Client: The target is a NADAR family protein from Bacteroidota: MSIWFKKVKEEYGWMGNMAPYPIKFDGKVWLTSEALFQGMRYDVVGIKEIIRSEKSPMGAKMKAKKFKDQMVVVPMSAEDVENMRKCVRMKFDQHPELKKELMKTKGVFIYEDIGNRNGERHKFWGAKKISENEGDGQNMMGKILMELRDEYLME

The starting nanobody is: QVQLVESGGGLVQAGGSLRLSCAASGYTDSIDVYGWFRQAPGKEREGVAAMREKTGRALYADSVKGRFTISRDKGKNTVYLQMDSLKPEDTATYYCAADSGDSEAFPDYHWGQGTQVTVSS

Consultant: Every structure and outcome here comes from computation, not from measurement.

Client: Numbering each chain sequentially, what does D108Y in the binder's CDR3 do?

Consultant: It is predicted to be harmful. D108 only grazes the target's G119, and tyrosine only grazes E120, so the contacts don't explain the loss. The starting sequence remains the working design.

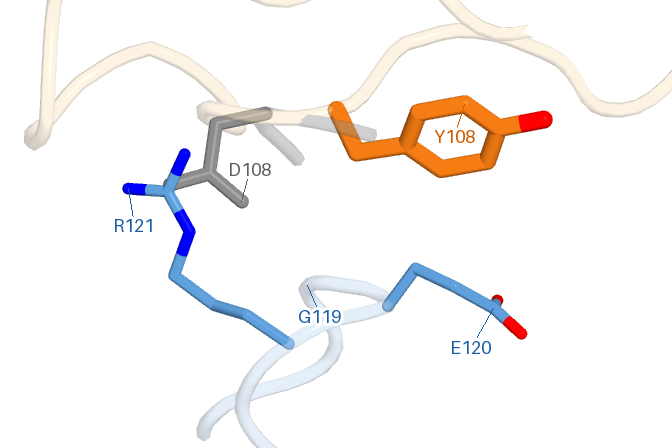
D108Y near target G119, E120 and R121, with the old side chain gray, the new one orange and target residues blue. In every panel, a dashed line is a polar contact in that particular model; the description keeps to bonds found in a majority of the models.

Client: How about R52Y and L59I in CDR2, with G101D in CDR3?

Consultant: Together they are predicted to be helpful, and this variant becomes the working design. Y52 gives up arginine's salt bridge to target D69, but hydrogen-bonds to the backbone of K68 and lies against both residues. I59 keeps leucine's contacts with target M71 and V72 and adds V74, so its branched shape may suit this hydrophobic loop. D101 only skims target K65 and K68, while binder D32 settles against K68. This variant alone can't apportion the credit.

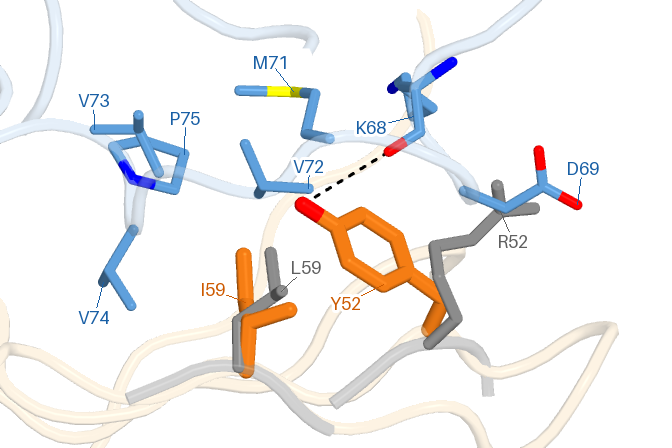
L59I and R52Y beside target K68, D69 and M71 through P75.

Client: And R57D in CDR2, with D99R and Y109F in CDR3?

Consultant: That combination is predicted to be very harmful, with no reliable binding pose. In the working design, R57 hydrogen-bonds to the backbone of target D69 and M71, and D99 forms a salt bridge with R121. Both charge reversals could put like charges together. Y109 has only faint contacts with target E120 and R121.

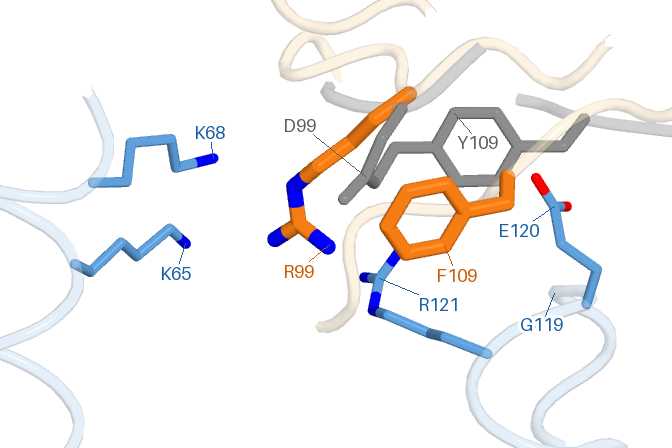
D99R and Y109F overlaid on the earlier pose, near target K65, K68 and G119 through R121.

Client: What happens with T55Q, I59A, D99T and S100Q?

Consultant: These are predicted to be strongly harmful, leaving the pose uncertain. Alanine would cover less of target M71, V72 and V74 than I59 does, and threonine lacks D99's charge for pairing with R121. Those seem likelier causes than the other substitutions, since T55 only brushes target D69 and S100 has no lasting contact.

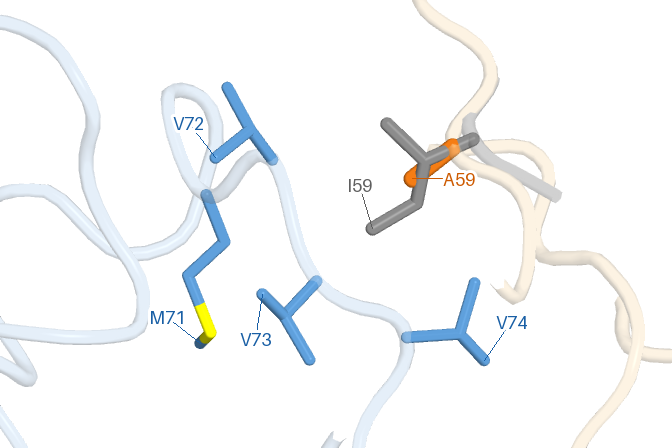
I59A beside target M71 through V74.

Client: What about K54E, R57V, I59L and S100D?

Consultant: The set is predicted to be very harmful, and no dependable pose emerges. Binder K54 and S100 have no stable contacts to lose. Valine's side chain can't supply R57's hydrogen bonds, and leucine reshapes the hydrophobic contact at 59, but the effects can't be separated here.

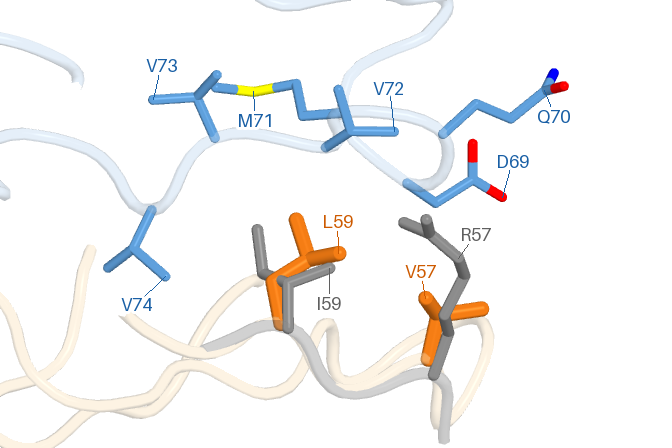
I59L and R57V overlaid on the earlier pose, along target D69 through V74.

Client: And V33T in CDR1, with R57A, I59L and F106L?

Consultant: This variant is also predicted to be very harmful. A57 merely grazes target D69, with both backbone hydrogen bonds gone. L59 touches M71, V73 and V74, and position 106 stays out of steady contact. Target K68 gains a hydrogen bond from T33 and a salt bridge from D99, but loses its hydrogen bond with Y52 and its close fit against D32. The new polar contacts apparently don't compensate.

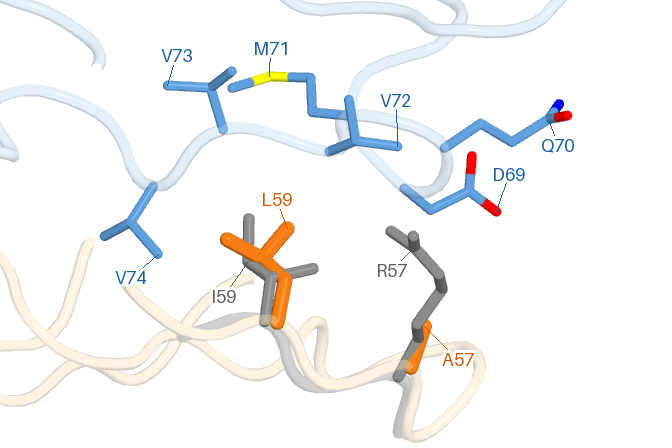
I59L and R57A along target D69 through V74.

Client: What if R57A and I59L come with K54D?

Consultant: They are predicted to be severely harmful, with no trustworthy pose. K54 has no steady partner on the target, so suspicion falls on the shared pair, which alters both the hydrogen bonding and the packing along the target loop.

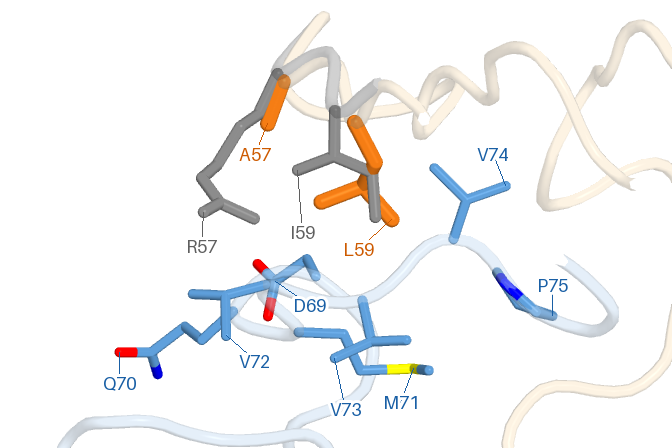
I59L and R57A overlaid on the earlier pose, along target D69 through P75.

Client: How do D32E, R57Q, A97H and D102W fare?

Consultant: As a group they are predicted to be very harmful, and the pose is unresolved. Glutamine can donate hydrogen bonds, but is shorter than R57 and uncharged. Lengthening D32 could disturb its salt bridge with target K68. The other two add bulk to CDR3, where A97 has no stable contact and D102 only skims target K65 and R121. Any of them could contribute.

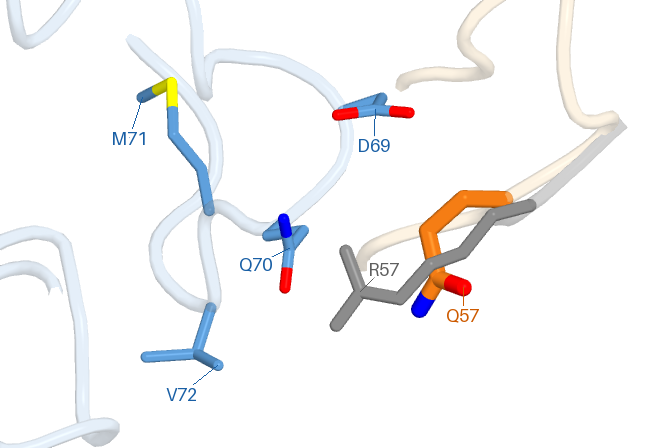
R57Q overlaid on the earlier pose, near target D69 through V72.

Client: What does reverting with Y52R do?

Consultant: Alone, it is predicted to be harmful. The salt bridge to target D69 returns, but the hydrogen bond to K68's backbone disappears, as does binder D32's packing against K68. Tyrosine's ring and hydroxyl seem to suit this spot better than a charge pair.

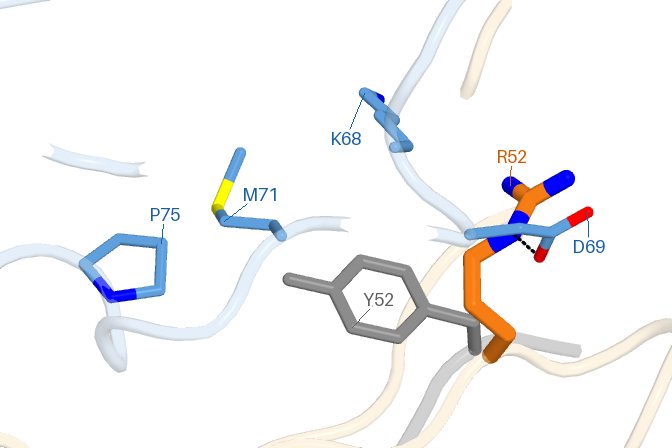
Y52R near target K68, D69, M71 and P75.

Client: And D101K in CDR3?

Consultant: This substitution is predicted to be helpful and joins the working design. Either side chain only brushes target K65 and K68, and charge alone would favor aspartate. Elsewhere, binder S103 gains a backbone hydrogen bond to K65 and P107 meets P75, while D99 loses its salt bridge to R121 and D32 loosens against K68. The benefit may come from CDR3 rearranging.

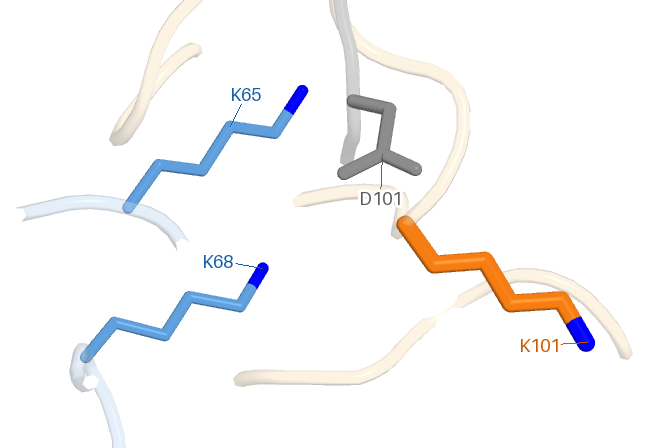
D101K near target K65 and K68.

Client: What about R57V by itself?

Consultant: It is predicted to be very harmful, leaving no credible pose. Valine can neither donate arginine's hydrogen bonds to the backbone of target D69 and M71 nor match its reach along Q70. That suggests R57 is an anchor, and that its removal contributes to the earlier losses involving it.

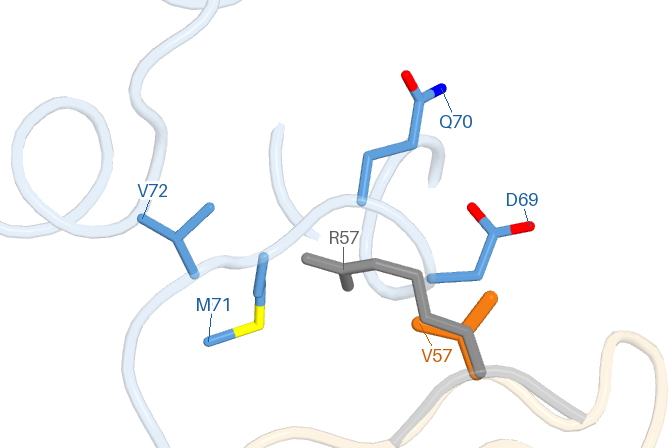
R57V overlaid on the earlier pose, near target D69 through V72.

Client: And E104L in CDR3?

Consultant: That one is predicted to be harmless, making about no difference, so the working design keeps E104. Glutamate skims target K65 and R121, and leucine skims M62. Neither appears to engage the target enough to matter.

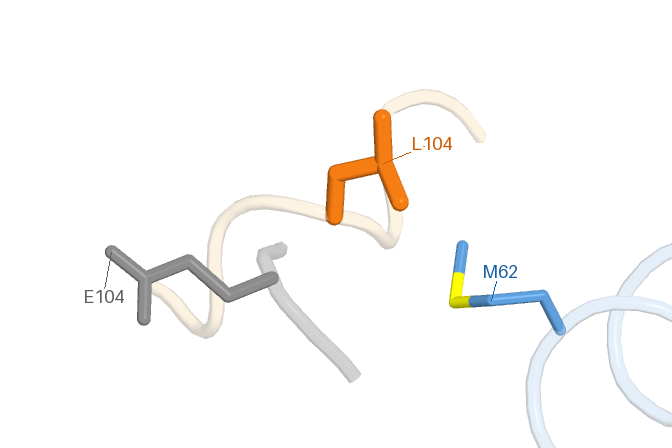
E104L near target M62.

Client: How about V33A, K101R, S103P and F106N?

Consultant: The four are predicted to be helpful together, and all enter the working design. Their own contacts shrink, so those don't explain the gain. A33 loosens against target K68, R101 has no steady partner, and P103 loses serine's backbone hydrogen bond to K65. N106 gives up the packing that F106 has by now against K65, K68, M71 and P75.

Binder P107 and Y109 also leave target P75 and M76, respectively. However, D32 closes on K68 again, and framework R45 now rests against M76 and E120. Proline restricts the backbone and may help reshape CDR3, but no substitution is isolated.

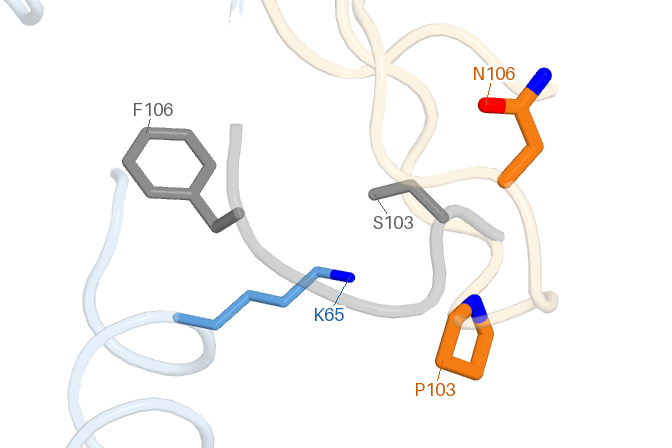
F106N and S103P near target K65, with the old binder overlaid on the new pose.

Client: What do R57A, I59L and A105S do on this background?

Consultant: They are predicted to be very harmful, with no convincing pose. Binder A105 has no lasting target contact, so losing R57's hydrogen bonds is again the likeliest cause, perhaps compounded by leucine at 59.

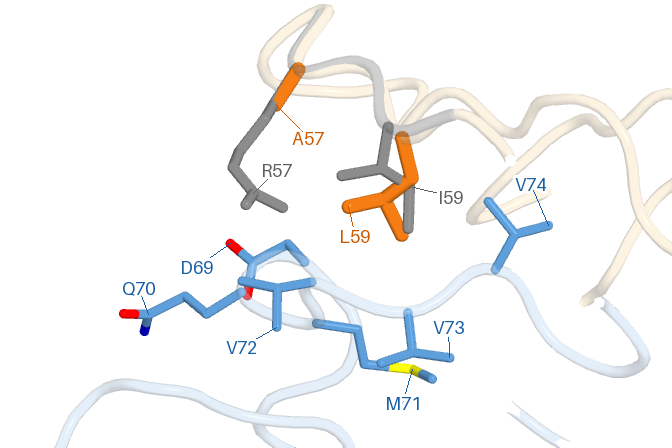
I59L and R57A overlaid on the earlier pose, along target D69 through V74.

Client: And R57K, which keeps the charge?

Consultant: It is predicted to be harmful, though less so than valine. Lysine only grazes target D69 through V72 and loses both backbone hydrogen bonds, although binder P107 gains one to H122. Arginine's broad guanidinium group, with its several donors, seems to matter beyond its charge.

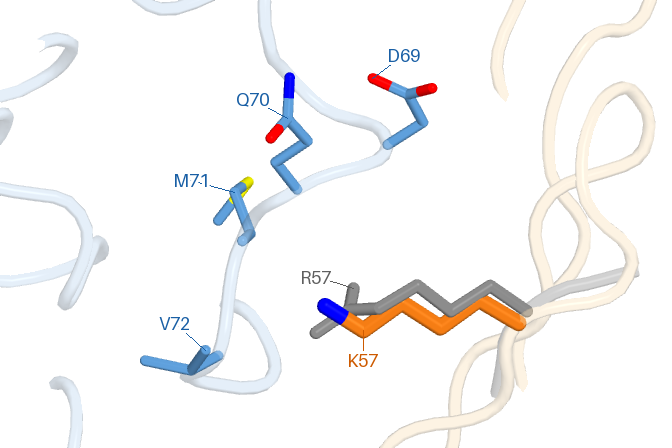
R57K near target D69 through V72.

Client: Which design is best overall?

Consultant: The one carrying V33A, R52Y, L59I, G101R, S103P and F106N relative to the start. It is predicted to bind far better, with a confidently modelled interface: QVQLVESGGGLVQAGGSLRLSCAASGYTDSIDAYGWFRQAPGKEREGVAAMYEKTGRAIYADSVKGRFTISRDKGKNTVYLQMDSLKPEDTATYYCAADSRDPEANPDYHWGQGTQVTVSS

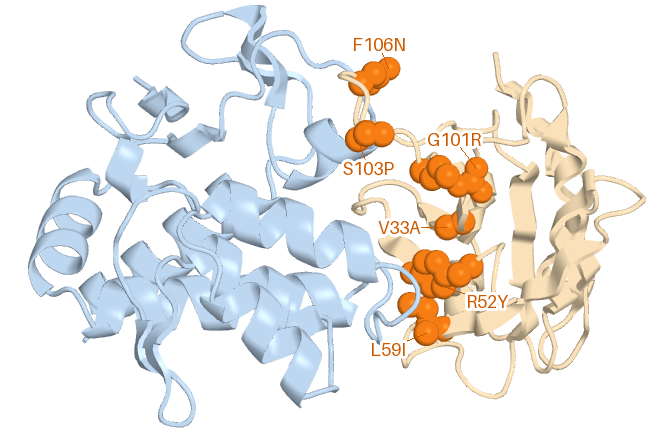
The final complex, with the target pale blue, the binder pale orange and side chains that differ from the start as orange spheres.

Client: So what does this target want from a binder?

Consultant: The predictions favor a close grip on its loop from K68 to M76. That means binder R57 and Y52 hydrogen-bonding to the backbone, hydrophobic I59 against M71, V72 and V74, and acidic D32 and D99 pairing with K68. The evidence is firmest for 57 and 52, since the others never change alone.

The framework contributes too, though it is never varied: F37, R45 and G47 meet target M76, E44 pairs with K143, and W111 lies against E120. In CDR3, P107, D108 and Y109 engage target G119 through H122, while 104 accepts glutamate or leucine.

Above all, the predictions argue against replacing R57, even with lysine. They also disfavor arginine at 52 and tyrosine at 108, and prefer lysine to aspartate at 101.